Researcher: An arginine sits on a strand of the circadian clock protein KaiB, from Pseudomonadota, offering a nanobody both its side chain and its backbone.

The target sequence is: MTSDAAVPIPDPGRYKLCLFVTGSTPRSARAIENMQKICDENLHGRYDLEIIDVYENPEATRDLQIIATPTLVKILPEPLRRIIGDLSDKERVLAGLNLAPVGAAHNRSK

The starting nanobody, numbered sequentially, is: EVQLVESGGGLVQPGGSLRLSCAASGSTPGFLFMAWYRQAPGKGRELVAGILAGLLKYYADSVKGRFTISRDNAKNTLYLQMNSLRPEDTAVYYCAFYEPPDDSTDFGSYWGQGTLVTVSS

Co-folded model of the target and the binder:
């Protein structure tokens, strides 16, 4: 849909995503590349993707010891989800993060 | 087992301030995400603010600039400083602490019982 400069639909909210990686390894690079491609192809600018290199965040080291890398975390929309690995299986990533087309997801479970 | 106990709710006038606290007790595994949610009457629950990995702070647009999330040095108590309160901030506020699950996309989570914040004249 290239003609839709202003979409007149209810705002489903933005995806808030964080990708944790460990250094400049091939596995980290694959995870970053795979996630960027997934976001570009499926979320069309409705996302914030933060990339956190564990090695470059020594103040958070203890909190980060409990997370395998690479790991993707979806903070929003609810529910909180994660996928471990280099994110090479696009369908697994989309399903595991409960990512849906704009306006399709309405998860209000408590 | 971890239990979360919230406190600090109450009745306050518009423009006022409150500070919510959420203390974890019992055995305390590491937590990846620590957050405050709220649910107003007749509405769905929404994320208000969160701290991911002790590093990234997230705020709902409706509270940005007015609310500040923080935690203590022992990382077992979560705080929400709420300033410039408005009637639309009236809700039950819940804290939630999340740990990664062993083998799924879901996170194990612990939730408090909720603390009521009422903002009215």
């Amino acid at each position: 849909m290239t003609s839709d400069a202003a979409v007149p639909i209810p705002d489903p909210g933005r995806y808030k995503l964080c990708l944790f990686v460990t250094g400049s390894t091939p596995r980290s690079a694959r995870a970053i590349e795979n996630m960027q491609k997934i976001c570009d192809e499926n979320l069309h600018g409705r996302y914030d993707l933060e990339i956190i290199d564990v090695y470059e965040n020594p103040e958070a080291t203890r909190d980060l010891q409990i997370i395998a890398t690479p790991t993707l975390v979806k903070i929003l929309p609810e529910p909180l989800r994660r996928i471990i690995g280099d994110l090479s299986d696009k369908e697994r990533v989309l399903a595991g993060l409960n990512l849906a087309p704009v306006g399709a997801a309405h998860n209000r479970s408590k | 087992e971890v239990q979360l106990v919230e406190s600090g709710g109450g009745l306050v006038q518009p423009g006022g301030s409150l500070r919510l606290s959420c203390a974890a007790s019992g055995s305390t595994p590491g937590f990846l995400f620590m957050a405050w949610y709220r649910q107003a009457p007749g509405k769905g629950r929404e994320l208000v603010a969160g701290i991911l990995a002790g590093l990234l702070k997230y705020y709902a647009d409706s509270v940005k600039g007015r609310f500040t999330i923080s935690r203590d040095n022992a990382k077992n108590t979560l705080y929400l400083q709420m300033n410039s309160l408005r009637p639309e901030d009236t809700a039950v506020y819940y804290c939630a602490f999340y740990e990664p699950p062993d083998d799924s996309t879901d996170f194990g989570s612990y939730w408090g019982q909720g603390t009521l914040v009422t903002v009215s004249s």

What holds them together?

Modeller: These structures and outcomes all come from computation, with nothing measured in a laboratory. The nanobody's CDR3 runs along that arginine, KaiB's R82, and its neighbours L80 and R81. CDR2 covers a hydrophobic patch around the target's C18, F20 and I75. Each design is compared with the best so far, the reference, initially this starting nanobody.

Researcher: Take L55N with T105L. In CDR2, L55 rests on KaiB's I52, N57 and A60. In CDR3, T105 pairs backbones with the target's R82 and touches I83 and G96.

Modeller: The design ranks lower. L105 keeps the backbone pairing, but N55 finds no stable partner. Giving up nonpolar contact at 55 is a plausible cost.

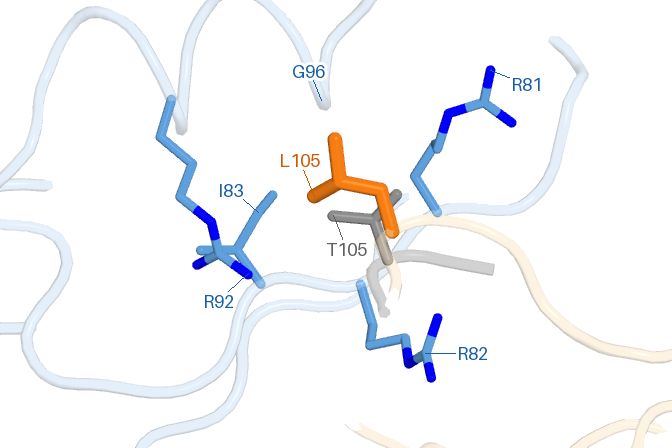
T105L near KaiB's R82, I83 and G96, with the old side chain gray, the new one orange and target residues blue. Throughout, dashed lines are the polar contacts of just the one model drawn; the text goes by what most predictions agree on, which may be fewer bonds.

Researcher: What about Y58K in CDR2 with S104R? Y58 has no lasting contact, while S104 hydrogen-bonds through its backbone to KaiB's R82.

Modeller: Predicted binding is sharply reduced, and no reliable pose emerges. Added positive charge may suit this arginine-bearing site poorly, but there are no contacts to confirm that.

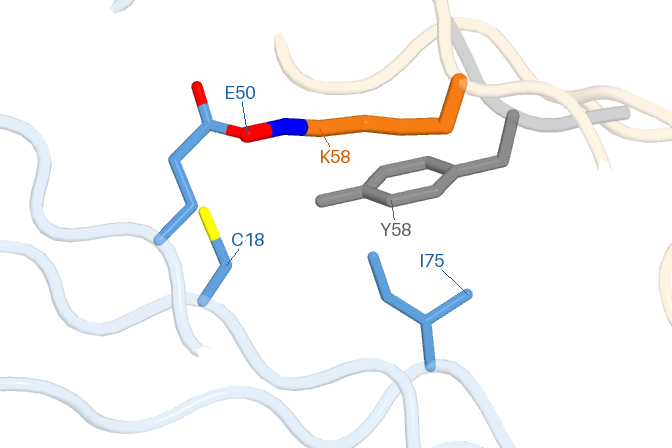
Y58K with KaiB's C18, E50 and I75.

Researcher: Suppose G54N, L55V and T105W come together. G54 only grazes KaiB's D63, and the other two have their starting contacts.

Modeller: The modelled interface improves, making this the reference. The pose shifts: N54 hydrogen-bonds to the backbone of KaiB's E59, and V55 sits against N57, E59 and A60. W105 keeps the R82 pairing and spreads across the target's R81, A95, G96, V102 and C-terminal tail. The broad indole ring probably buries surface that threonine cannot reach, though the swaps share the credit.

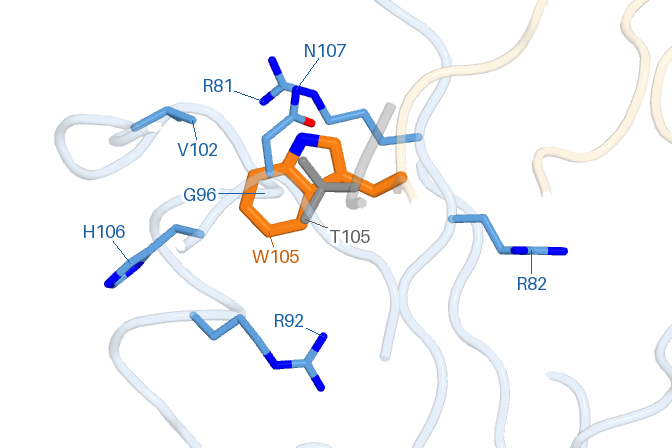
T105W among KaiB's R81, R82, G96, V102 and H106.

Researcher: How do F31L and Y58L fare? F31, in CDR1, has no steady partner, and Y58 now lies against KaiB's K16 and L76.

Modeller: This pair ranks lower. L31 makes a backbone hydrogen bond to the target's Q65, while L58 trades tyrosine's partners for I75. Leucine may be too short to cover the same surface.

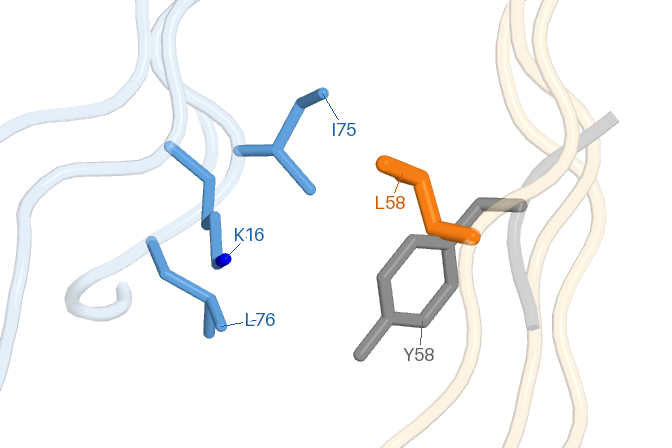
Y58L beside KaiB's K16, I75 and L76.

Researcher: And G30L with F33L, both in CDR1? G30 brushes KaiB's Q65, and F33 contacts I75 and L80.

Modeller: They are predicted to diminish binding. L30 only skims the target, and L33 keeps L80 but loses I75. A phenyl ring probably bridges those hydrophobic residues better.

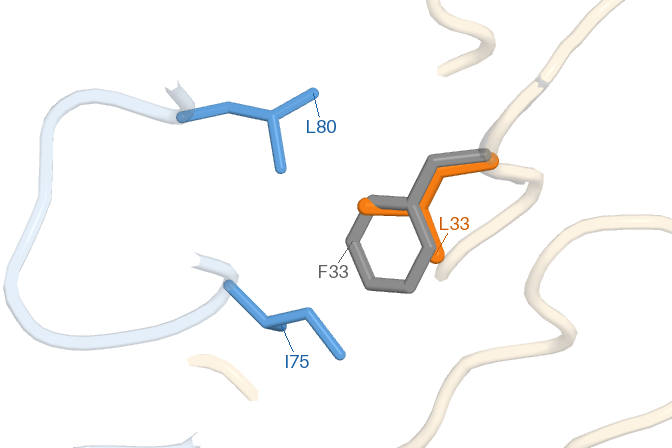
F33L with KaiB's I75 and L80.

Researcher: Consider S104Q and W105S. S104 now just skims KaiB's R82 and tail, while W105 has its broad footprint.

Modeller: The modelled interface deteriorates. Q104 makes only glancing contact and S105 holds nothing steadily, so losing the indole is the likely cause.

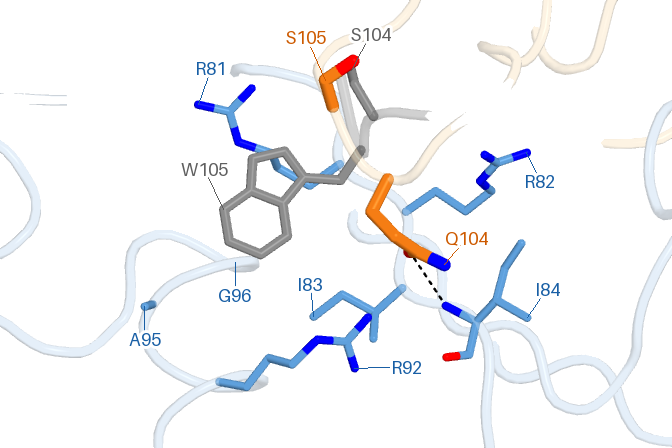
W105S and S104Q near KaiB's R81, R82, A95 and G96.

Researcher: What of G30S with F107Y? G30 still brushes KaiB's Q65, and F107, in CDR3, nestles against L80, R81 and R82.

Modeller: That ranks far lower. S30 bonds to the backbone of KaiB's D63, and Y107 keeps phenylalanine's partners. However, W105 loses its pairing with the target's R82, and D106 its salt bridge to R81. The extra hydroxyl may nudge CDR3 out of place, though S30 could contribute.

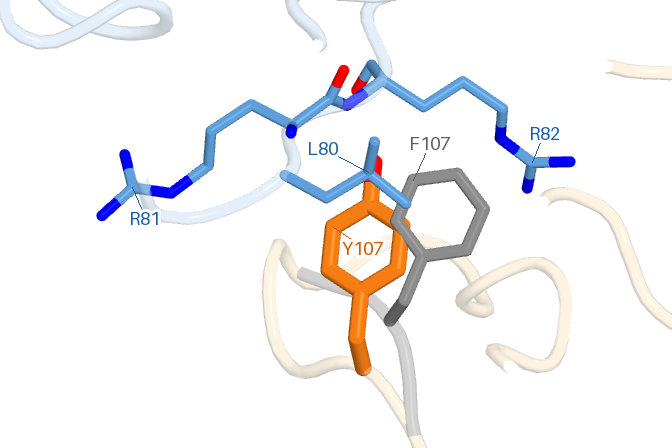
F107Y against KaiB's L80, R81 and R82.

Researcher: Then P29R and P101I? In CDR1, P29 has no stable contact. In CDR3, P101 leans on KaiB's R82 and hydrogen-bonds to it through the backbone.

Modeller: Predicted binding is improved, and both swaps join the reference. R29 lies against KaiB's D63, G30 pairs backbones with that aspartate, and P100 settles on R82. I101 retains the hydrogen bond. Removing prolines may let the loops adjust, and arginine suits an acidic neighbour, although no salt bridge appears.

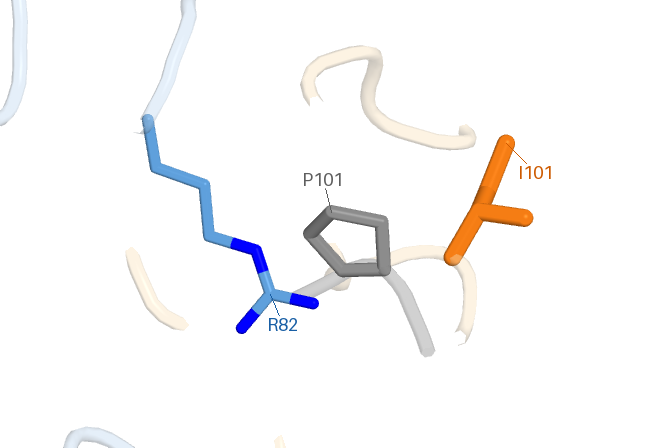
P101I beside KaiB's R82.

Researcher: How about S104G with D106S? S104 sits lightly by KaiB's R82 and tail, and D106 forms the salt bridge to R81.

Modeller: The design ranks lower. Both new residues make only faint contact, and W105 lets go of the target's N107. The missing charge pair probably matters.

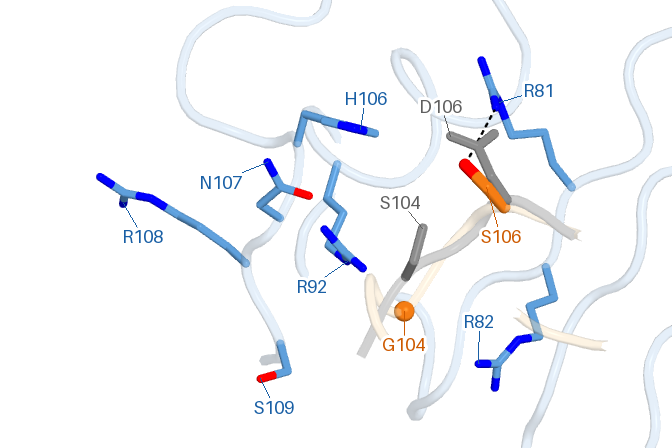
S104G and D106S near KaiB's R81, R82 and N107.

Researcher: Take E99P, D103G and W105S, all in CDR3. E99 has no regular partner, D103 grazes KaiB's tail, and W105 spans R81 and the surface from A95 to N107.

Modeller: Predicted binding is reduced. P99 and G103 offer little contact. S105 hydrogen-bonds to the target's R81 and R82, but its packing shrinks to G96. Those bonds apparently cannot replace a large buried surface.

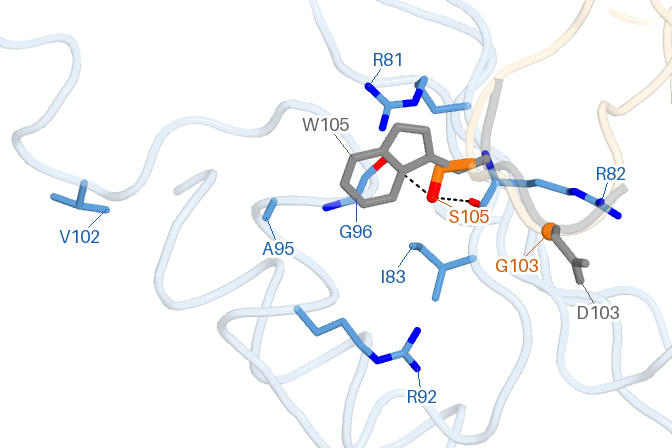
W105S and D103G with KaiB's R81, R82, G96 and V102.

Researcher: What if S104V accompanies D106S, again replacing the light contact at 104 and the bridge to KaiB's R81?

Modeller: The modelled interface deteriorates. V104 and S106 hardly reach the target, and W105 loses KaiB's V102 and H106. With either glycine or valine at 104, the common loss is the aspartate, which points to its salt bridge.

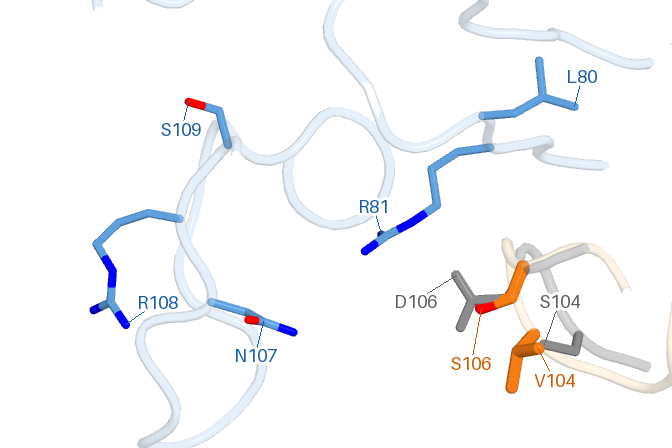
S104V and D106S near KaiB's L80, R81 and N107.

Researcher: And L32M with D103E? L32, in CDR1, contacts KaiB's Q65 and I66, while D103 skims the tail.

Modeller: Predicted binding is essentially unchanged, so the reference stays. M32 keeps the target's I66, and E103 brushes R82. Each swap preserves its chemical character, which may explain the tolerance.

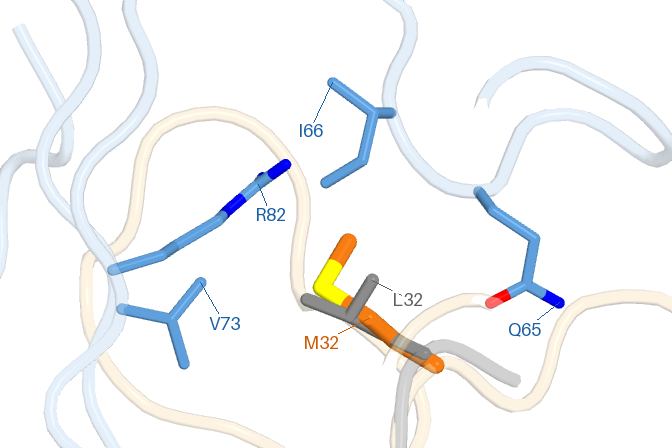
L32M beside KaiB's Q65 and I66.

Researcher: Consider G30D, F31L and P100A. The backbones of G30 and F31 bond to KaiB's D63 and Q65 respectively, and P100 rests on R82.

Modeller: This combination ranks lower. Both CDR1 bonds disappear, and A100 moves to the target's I66. An aspartate beside KaiB's D63 may be repelled, and glycine's flexibility may help that loop fit.

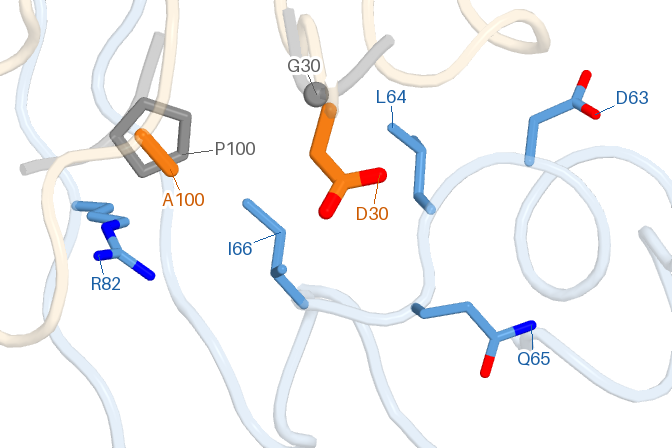
G30D and P100A with KaiB's D63, Q65, I66 and R82.

Researcher: What about A53V, Y98N and F107Y? A53, in CDR2, touches KaiB's F20 and A60. Y98, in CDR3, lies on L80, and F107 on L80 through R82.

Modeller: They are predicted to diminish binding. N98 and Y107 keep their partners, but V53 exchanges the target's A60 for I67, and N54 leaves E59. Valine may crowd CDR2, though the contacts do not single out a cause.

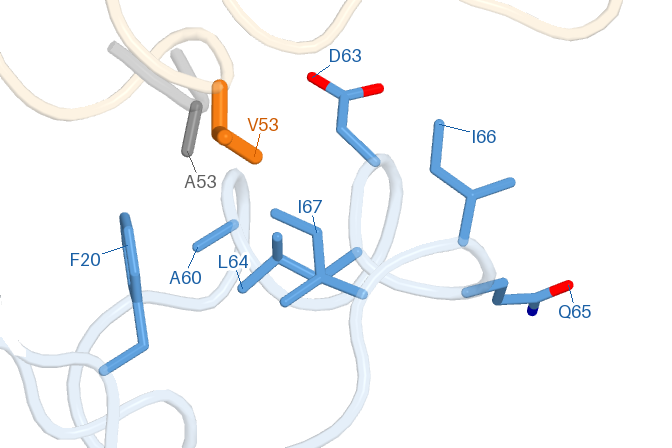
A53V near KaiB's F20, A60 and I67.

Researcher: Suppose Y98L and F107Q replace those same rings around KaiB's L80.

Modeller: The design ranks lower. L98 scarcely reaches that leucine, Q107 has no steady contact, and both I101 and W105 lose their backbone bonds to the target's R82. The rings probably help hold CDR3 against the strand.

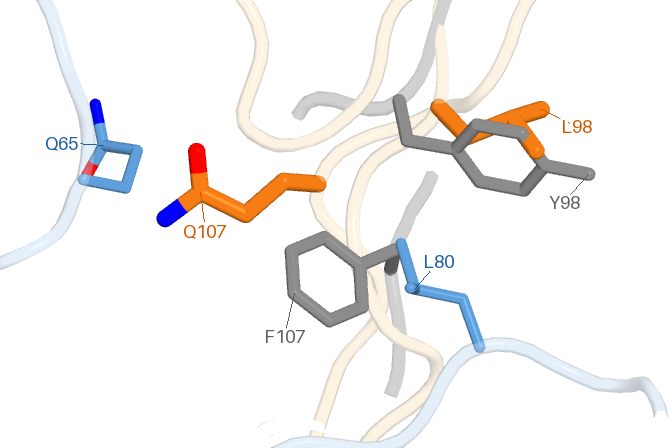
F107Q and Y98L with KaiB's Q65 and L80, the old binder laid onto the new pose.

Researcher: How do L52W, N54S and F107E fare? L52, in CDR2, sits among KaiB's C18, F20, V73 and I75. N54 bonds to the target's E59, and F107 covers L80 through R82.

Modeller: The modelled interface deteriorates severely, leaving no trustworthy pose. Tryptophan may overfill the patch, and glutamate puts charge at a hydrophobic contact, but both explanations are conjecture.

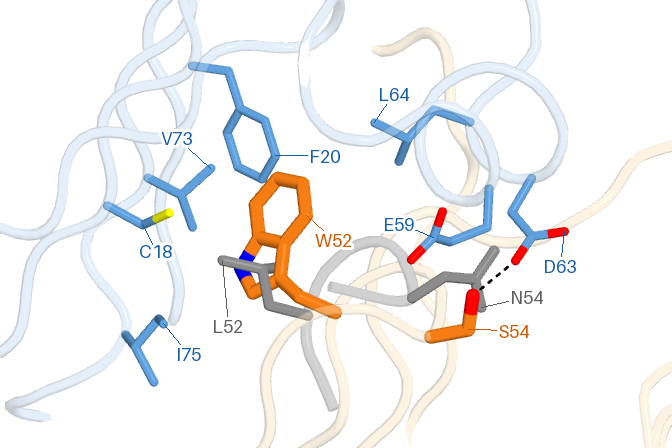
L52W and N54S with KaiB's C18, F20, E59, V73 and I75.

Researcher: And N54G with F107P, starting from those same contacts with KaiB's E59 and L80 through R82?

Modeller: Predicted binding is reduced. G54 only grazes the target's D63, P107 retains just L80, and I101 loses its bond to R82. Proline probably covers too little of the strand and constrains the loop.

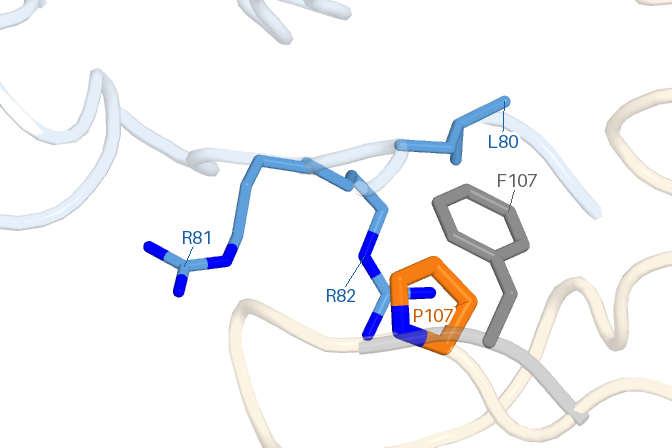
F107P beside KaiB's L80, R81 and R82.

Researcher: Take Y98V and D106E, where Y98 rests on KaiB's L80 and D106 pairs with R81.

Modeller: It ranks lower. V98 still touches the leucine, but E106 forms no lasting contact despite keeping the charge. The salt bridge seems to need aspartate's shorter reach.

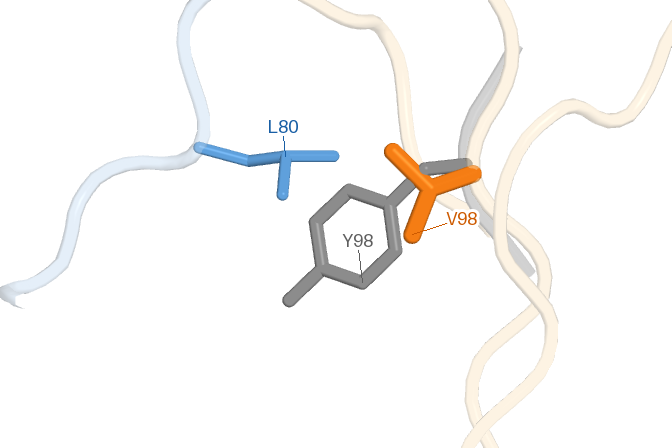
Y98V next to KaiB's L80.

Researcher: What of N54G with L56V, both in CDR2? N54 holds KaiB's E59, and L56 contacts C18 and E50.

Modeller: The design ranks about level, and the reference stays. G54 makes a backbone bond to the target's Q65, and V56 shifts to I52. These may compensate, suggesting that N54's bond is replaceable.

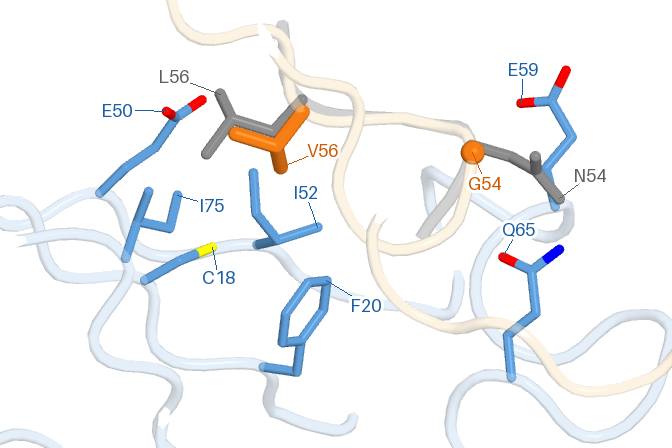
L56V and N54G with KaiB's C18, E50, I52, E59 and Q65.

Researcher: Which design is best overall?

Modeller: The one carrying P29R, G54N, L55V, P101I and T105W. It ranks far higher than the start, and its predicted interface is confident.

Its sequence is: EVQLVESGGGLVQPGGSLRLSCAASGSTRGFLFMAWYRQAPGKGRELVAGILANVLKYYADSVKGRFTISRDNAKNTLYLQMNSLRPEDTAVYYCAFYEPIDDSWDFGSYWGQGTLVTVSS

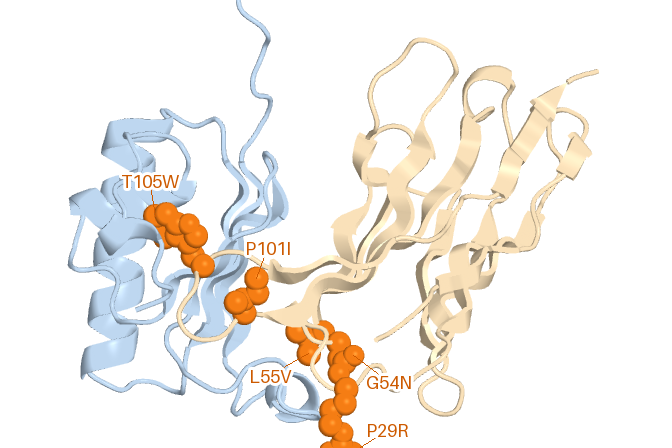
The whole final complex, with KaiB pale blue, the nanobody pale orange and side chains that differ from the start as orange spheres.

Researcher: So what does KaiB want from a binder?

Modeller: Since swaps always come in groups, individual roles are inferred. The predictions favor a CDR3 that bonds through its backbone to the target's R82, with tryptophan at 105 for broad coverage, aspartate at 106 for KaiB's R81, and Y98 and F107 around its L80.

They also favor the nanobody's F33 bridging the target's I75 and L80, Y58 lying over K16 and L76, and modest nonpolar side chains at 52, 53, 55 and 56 on the patch around F20. R29 and a flexible G30 suit KaiB's D63. Binder positions 32, 54, 56 and 103 appear to allow some variation.

The predictions argue against shrinking the aromatic residues, adding even a hydroxyl at 107, removing or lengthening the acid at 106, and replacing glycine at 30. More tentatively, they disfavor bulk at 52 and added positive charge at 58 and 104.